Designing a minibinder against a Vibrionaceae histidine phosphatase family protein

The binder covered a patch of the target, a histidine phosphatase family protein from Vibrionaceae, made up of a helix rich in charged side chains and the loop that follows it, where hydrophobic and polar residues mix. The binder itself had 71 residues and presented two helices to this surface. All structures and outcomes here were computed, and none was checked by experiment.

Target sequence: MDIVFVRHGVPDFTLADERQMTQLEKDYAPLCQEHLPELQEKLNHPVFNDAEIIISSPYTRTLQTAEILNRHRGLPLFVEHDLREWRADKEGGYITLNERDRRWHEYRELLKVGISMTDPRYEHVDELKTRVELVLERYRQYRKVVVVSHFNVFEALQGFQEVGLSCGEFRYIRF

Starting binder sequence: SDEITVSDEELLDYKRFIRREIRELGRKFGGDAGIVVKYLEIKLKFSRSKRMKKFLRKLIKKWEKIAAAQQ

A model of the two together, with the target as the first chain:
């Protein structure tokens, strides 16, 4: 199965951080309005024209990105809970930006050396990879699928990324 | 710079957690002590507690000796 993996557009977390919103509340944060025209231009790419279906993470930022991608294409669009981002806090509570970054850098260092060990507070890469691959297995009947999801989902599928995947960018992957 | 203080109970729970993780690494990687050392070094790098760091440094010294004996 060929996949065009799309990382969501630039999110607006400003209010979420100011109000100390929980991880669950941040899942509803919208795309940054100022970056929408740029996102629309990036997603107006011929690579998507022969795709058969779009599957998306359930978060506002990924659903908005999927809508923009599909606005003039009219492809079937399904929402898949297990395409959601890496969980920096498994209980979904509030953590500071510094604590989130500390957990994320630890997670990535473990991934880089091929260690996928449990931290009781954040999701480890084996958990993430397993839930994502189970989703992708349900779509193998399609030749070309667009996946709208998150950076750590991409990295779990493809391994450590020295150069990251920016918001609104896409990559070809074979599954 | 983001140092935290942990209670005796929190430290005990952390020690149990780390020892469990080391056992799982032993099962997953065929007893390779070098992998245990890499794991512990990463945990030390991102630890925010002086007491947890002290515990991790002690374990690293132990497992470095085991890794050297495996070479």
């Amino acid at each position: 199965m060929d996949i065009v993996f799309v990382r969501h557009g630039v999110p607006d977390f400003t209010l979420a951080d100011e109000r100390q919103m929980t991880q669950l509340e941040k899942d509803y944060a919208p795309l940054c309005q100022e970056h929408l025209p740029e996102l629309q231009e990036k997603l107006n790419h011929p690579v998507f024209n022969d795709a058969e279906i779009i599957i998306s993470s359930p978060y506002t930022r990924t659903l908005q990105t999927a809508e923009i991608l599909n606005r003039h294409r009219g492809l079937p669009l399904f929402v898949e809970h297990d395409l959601r981002e890496w969980r920096a806090d498994k209980e979904g509570g509030y953590i500071t930006l510094n604590e989130r970054d500390r957990r994320w850098h630890e997670y990535r260092e473990l991934l880089k050396v091929g260690i996928s060990m449990t931290d009781p507070r954040y999701e480890h890469v084996d958990e993430l990879k397993t839930r994502v691959e189970l989703v992708l297995e349900r779509y193998r009947q399609y030749r070309k699928v667009v996946v709208v999801s998150h950076f750590n989902v991409f990295e779990a599928l493809q391994g450590f990324q020295e150069v990251g995947l920016s918001c609104g960018e896409f990559r070809y992957i074979r599954f | 710079s983001d140092e935290i203080t942990v209670s005796d109970e929190e430290l005990l729970d952390y020690k149990r957690f780390i020892r469990r993780e080391i056992r799982e690494l032993g099962r997953k990687f065929g007893g390779d002590a070098g992998i245990v050392v890499k794991y512990l070094e990463i945990k030390l790098k991102f630890s925010r507690s002086k007491r947890m760091k002290k515990f991790l440094r002690k374990l690293i010294k132990k497992w470095e000796k085991i890794a050297a004996a495996q070479q």

Each trial made one or more substitutions in the template, the best design up to that point, and was judged against it.

Trial 1 changed I to M at position 35, in the binder's second helix, where the isoleucine lay against target I115. The result was a predicted gain. Methionine kept that contact, and binder F29 now reached I115 as well, although binder F17 lost touch with target T118. The flexible, unbranched side chain probably let the hydrophobic groups settle together around I115. M35 entered the template.

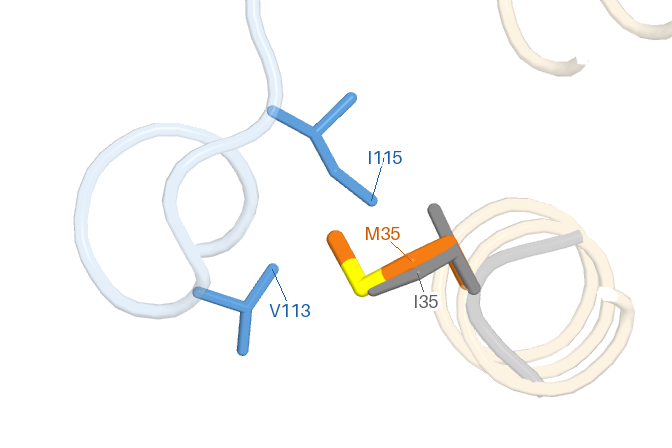
I to M at binder position 35 beside target V113 and I115, with the old side chain gray, the new one orange and target residues blue. Here and below, any dashes link polar atoms that lie close in one sampled model; the text follows the consensus of the predictions, so the two can differ.

Trial 2 changed Y to I at position 39, also in the second helix, where the ring rested on target I115 and M117. Predicted affinity decreased sharply, and the binder could no longer be placed reliably. Isoleucine is hydrophobic too, but presumably lacked the reach and flat face needed to span these loop residues.

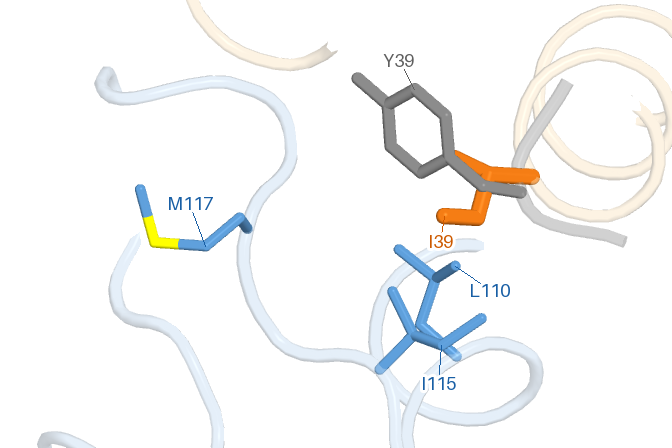
Y to I at position 39, with target L110, I115 and M117.

Trial 3 combined E to Q at position 24, L to D at 25 and F to H at 46. In the first helix, E24 grazed target M117 and L25 sat against I115 and M117. F46, in the second, lay across target R102, H105, E106 and E109, with a backbone hydrogen bond to R102. The predicted effect was strongly negative, and no dependable binding mode emerged. A carboxylate against hydrophobic residues and a smaller, more polar ring at 46 were both plausible causes, but the trial could not separate them.

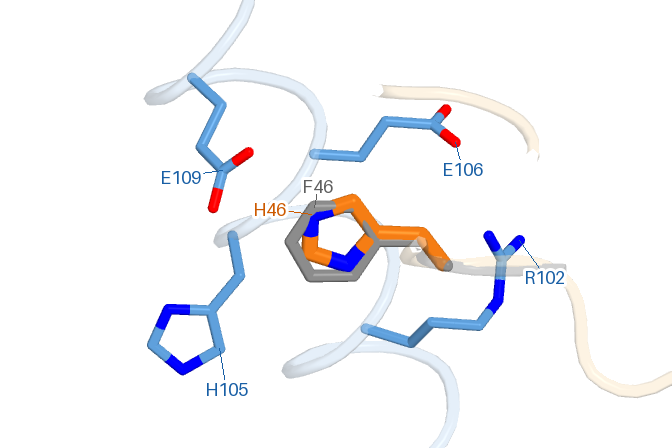
F to H at position 46, with target R102, H105, E106 and E109.

Trial 4 changed E to K at position 24, K to R at 28 and R to K at 48. E24 brushed target M117, K28 hydrogen-bonded to the backbone of S116, and the binder's loop residue R48 paired with E99 while lying against the like-charged R102. This variant was predicted to bind much worse. K24 skimmed M117 and T118, R28 traded the backbone bond for a salt bridge to D126, and K48 kept the arginine's partners. Binder F17 regained T118, while F29 left I115. These modest shifts did not readily explain so large a loss.

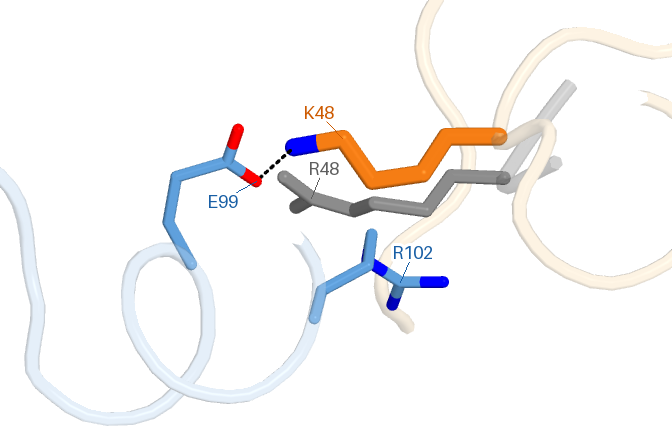
R to K at position 48, with target E99 and R102.

Trial 5 changed M to W at position 35, where methionine contacted target I115. This gave a predicted loss. Tryptophan still touched I115, but binder F29 no longer did, suggesting that the bulky indole crowded out its neighbor.

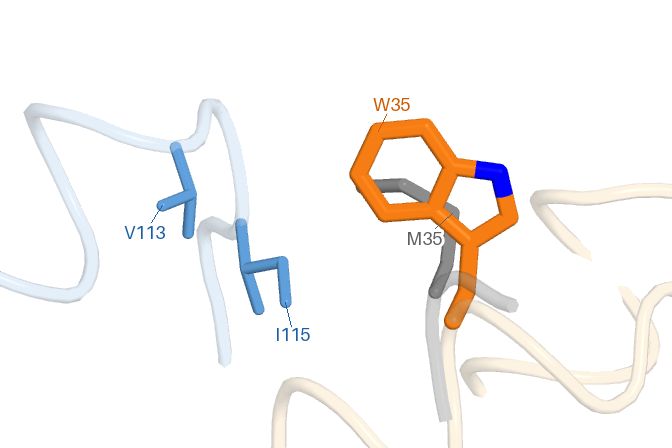
M to W at position 35, with target V113 and I115.

Trial 6 changed L to I at position 25, F to M at 29 and K to Q at 38. L25 contacted target I115 and M117, F29 contacted I115, and K38 lightly touched V113 and I115. Predicted affinity decreased. M29 and Q38 preserved their predecessors' contacts, whereas I25 held only I115. Poorer coverage of M117 may have mattered, though no substitution was tested alone.

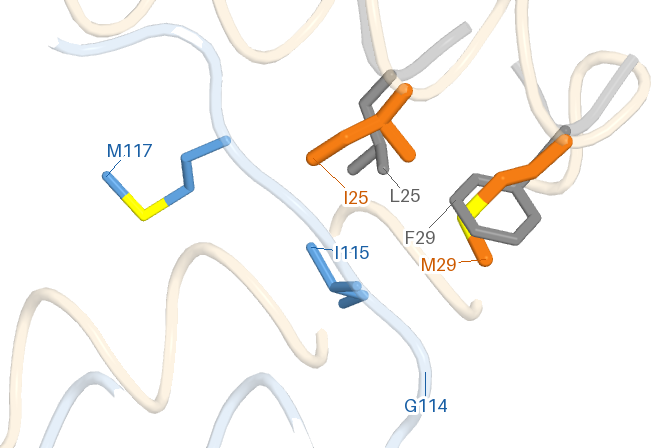
L to I at position 25 and F to M at 29, with target G114, I115 and M117.

Trial 7 changed I to T at position 42, a second-helix residue set against target E109 and L110. The substitution was predicted to be highly damaging, leaving the binder's position uncertain. Threonine retains the branched shape but is smaller and carries a hydroxyl, which probably made it a poor partner for L110.

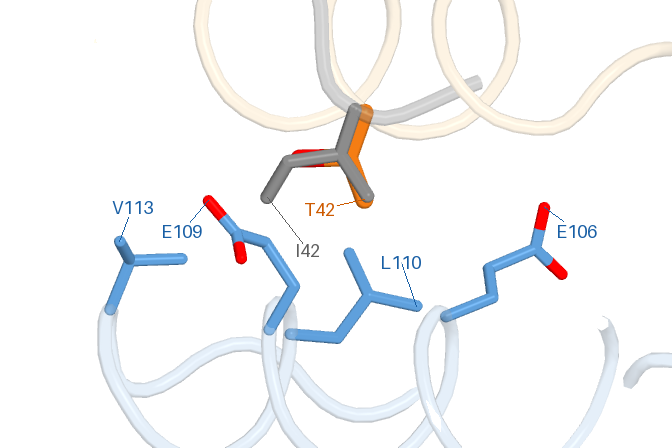
I to T at position 42, with target E106, E109, L110 and V113.

Trial 8 changed F to V at position 17, G to K at 30 and S to T at 47. F17, in the first helix, lay on target D119 and P120, while the other two sat in binder loops with no persistent target contact. The predicted effect was positive. None of the new side chains engaged the target consistently, and binder K43 lost a salt bridge to D119, so the contacts offered no explanation. All three substitutions were carried forward.

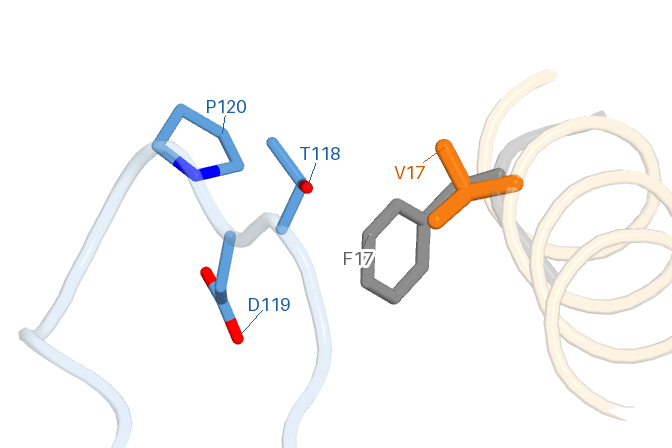
F to V at position 17, with target T118, D119 and P120.

Trial 9 changed L to Y at position 25 and F to Y at 29. Both old residues touched target I115, and L25 also touched M117. A large predicted loss followed. Y25 kept only M117 and Y29 merely grazed S116. Binder E21 and E24 came away from M117 and K28 lost its bond to S116, although V17 reached P120 and K43 recovered D119. The added bulk and hydroxyls probably disrupted the close hydrophobic fit around I115.

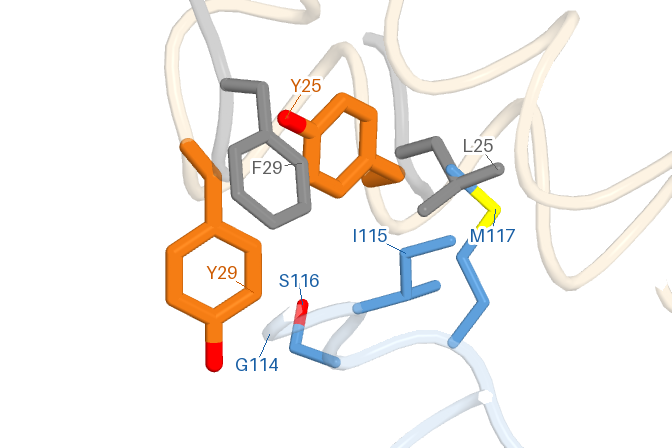
L to Y at position 25 and F to Y at 29, with target G114, I115, S116 and M117.

Trial 10 changed M to W at position 35 in the updated template, where methionine still met target I115. The design was predicted to bind far worse. As before, tryptophan held I115 while binder F29 lost it. This time K28 also lost its bond to S116, and F46 no longer leaned on R102. Crowding again seemed the likely cause.

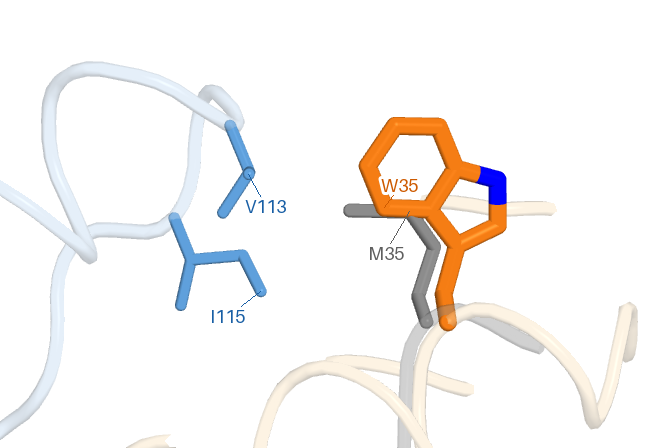
M to W at position 35 in the updated template, with target V113 and I115.

Trial 11 changed E to S at position 21, in the first helix. The glutamate lay against target M117, close to the like-charged D119. Predicted affinity decreased steeply. Serine only brushed M117 and T118, and binder K28 and F29 lost S116 and I115. Binder V17 picked up P120 and K43 moved away from the like-charged R121. Any relief of repulsion was apparently outweighed by having too short a side chain to cover M117.

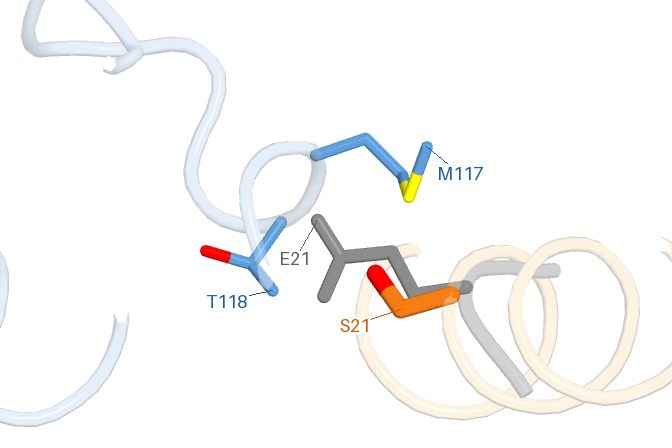
E to S at position 21, with target M117 and T118.

Trial 12 changed K to E at position 38, a second-helix residue in slight contact with target V113. The predicted effect was strongly negative. Glutamate touched V113 just as lightly. Binder K43 gained a salt bridge to D119 and K45 a contact with E109, but E24 lost M117 and K28 lost S116. Reversing the charge near an acidic stretch of target helix may have been unfavorable, though no direct repulsion appeared.

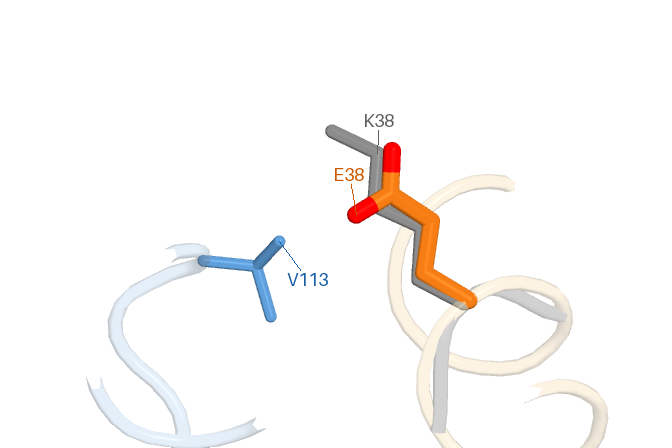
K to E at position 38, with target V113.

Trial 13 changed E to L at position 21 and F to E at 46. E21 contacted target M117 near D119, and F46 covered R102, H105, E106 and E109. The pair was predicted to be very damaging, and no trustworthy complex was obtained. Replacing the ring with an acid beside E106 and E109 was the more obvious suspect, but the leucine's share remained unknown.

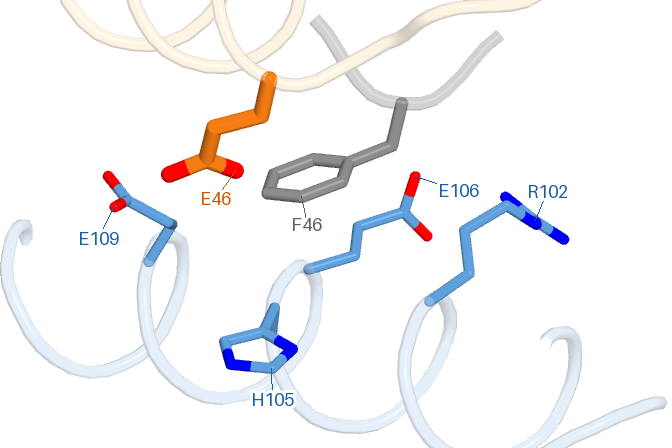
F to E at position 46, overlaid on the template's pose, with target R102, H105, E106 and E109.

Trial 14 changed F to Q at position 46 alone, removing the ring from the same stretch of target helix. This brought a large predicted loss, with no well-defined placement. Even a neutral replacement did not serve, so the broad nonpolar face of phenylalanine probably mattered, resting on the hydrocarbon portions of the target's charged side chains. That reading also fitted the histidine and glutamate variants.

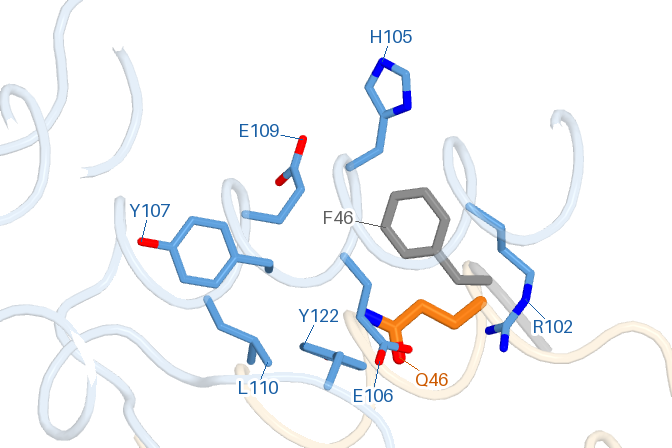
F to Q at position 46, overlaid on the template's pose, with target R102, H105, E106, Y107, E109, L110 and Y122.

Trial 15 changed V to Y at position 17 and E to N at 21. V17 had no lasting target contact, and E21 lay on M117 near D119. The combination was predicted to bind better. Y17 lay along target T118, D119 and P120, hydrogen-bonding to the T118 backbone and to D119. N21 kept M117 and bonded to both the backbone and side chain of T118. Binder K43 regained its D119 salt bridge, and K45 settled against E109. New hydrogen bonds and the removal of an acid near D119 probably helped, though the credit could not be divided. Both substitutions joined the template.

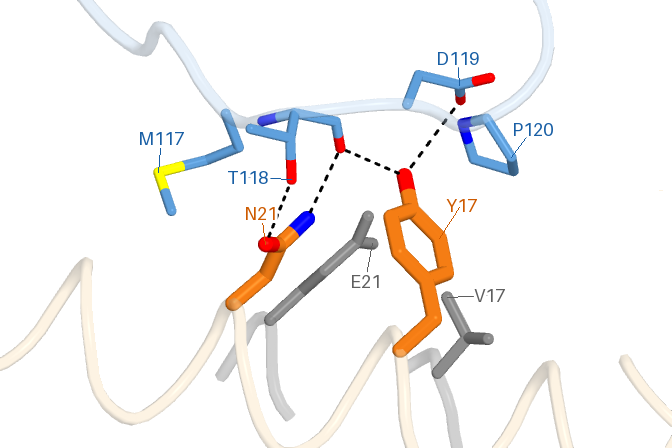
V to Y at position 17 and E to N at 21, with target M117, T118, D119 and P120.

Trial 16 changed Y to E at position 17 and Y to I at 39. Y17 bonded to target T118 and D119 and touched P120, while Y39 spanned L110, I115 and M117. Predicted affinity decreased greatly, and the binding mode became uncertain. Isoleucine at 39 had done as much alone in trial 2, so any further cost of an acid beside D119 could not be judged.

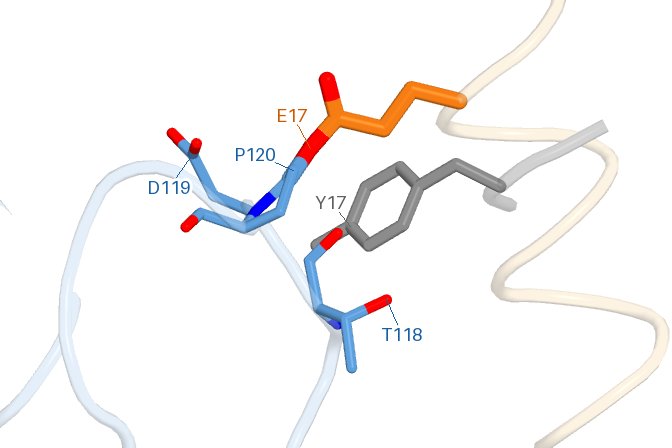
Y to E at position 17, with target T118, D119 and P120.

Trial 17 changed I to Q at position 42, where isoleucine contacted target E109 and L110. The outcome was a large predicted loss, again without a reliable placement. Since both a short and a longer polar residue had fared badly here, the site appeared to need hydrophobic character.

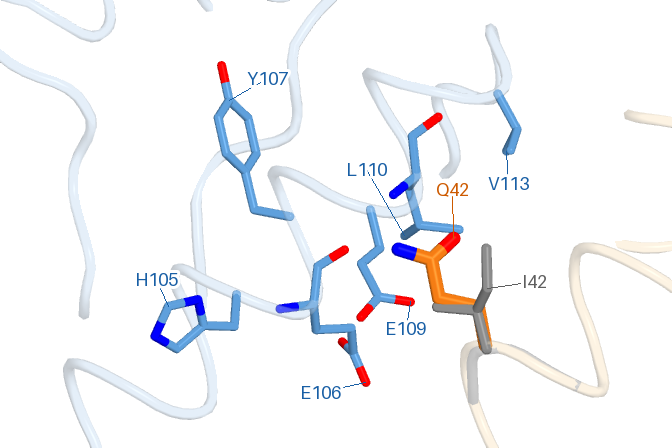
I to Q at position 42, overlaid on the template's pose, with target H105, E106, Y107, E109, L110 and V113.

The best design overall came from trial 15. It carried Y17, N21, K30, M35 and T47, had a confidently modelled interface, and was predicted to bind much better than the starting design.

Final binder sequence: SDEITVSDEELLDYKRYIRRNIRELGRKFKGDAGMVVKYLEIKLKFTRSKRMKKFLRKLIKKWEKIAAAQQ

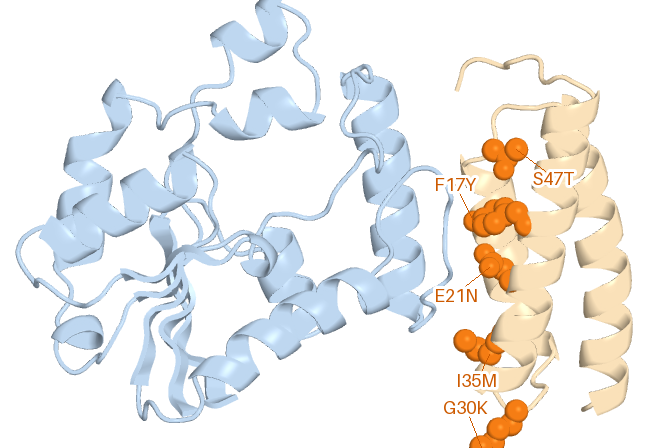
The whole final complex, with the target pale blue, the binder pale orange and side chains that differ from the start as orange spheres.

Taken together, the predictions favored a close hydrophobic fit around target L110, I115 and M117, supplied by binder L25, F29, M35, Y39 and I42, with the F46 ring lying across the target helix. The clearest preferences were for methionine at 35, tyrosine at 39, isoleucine at 42 and phenylalanine at 46. Toward target T118 and D119, they favored neutral hydrogen-bonding side chains, with Y17 and N21 as a pair. Around this core, binder K28, K43, K45 and R48 met target D126, E106 and D119, E109, and E99, respectively, though none of these basic residues was tested alone. The predictions argued against tryptophan at 35, isoleucine at 39, polar residues at 42 or 46, serine at 21, glutamate at 38, and tyrosines together at 25 and 29.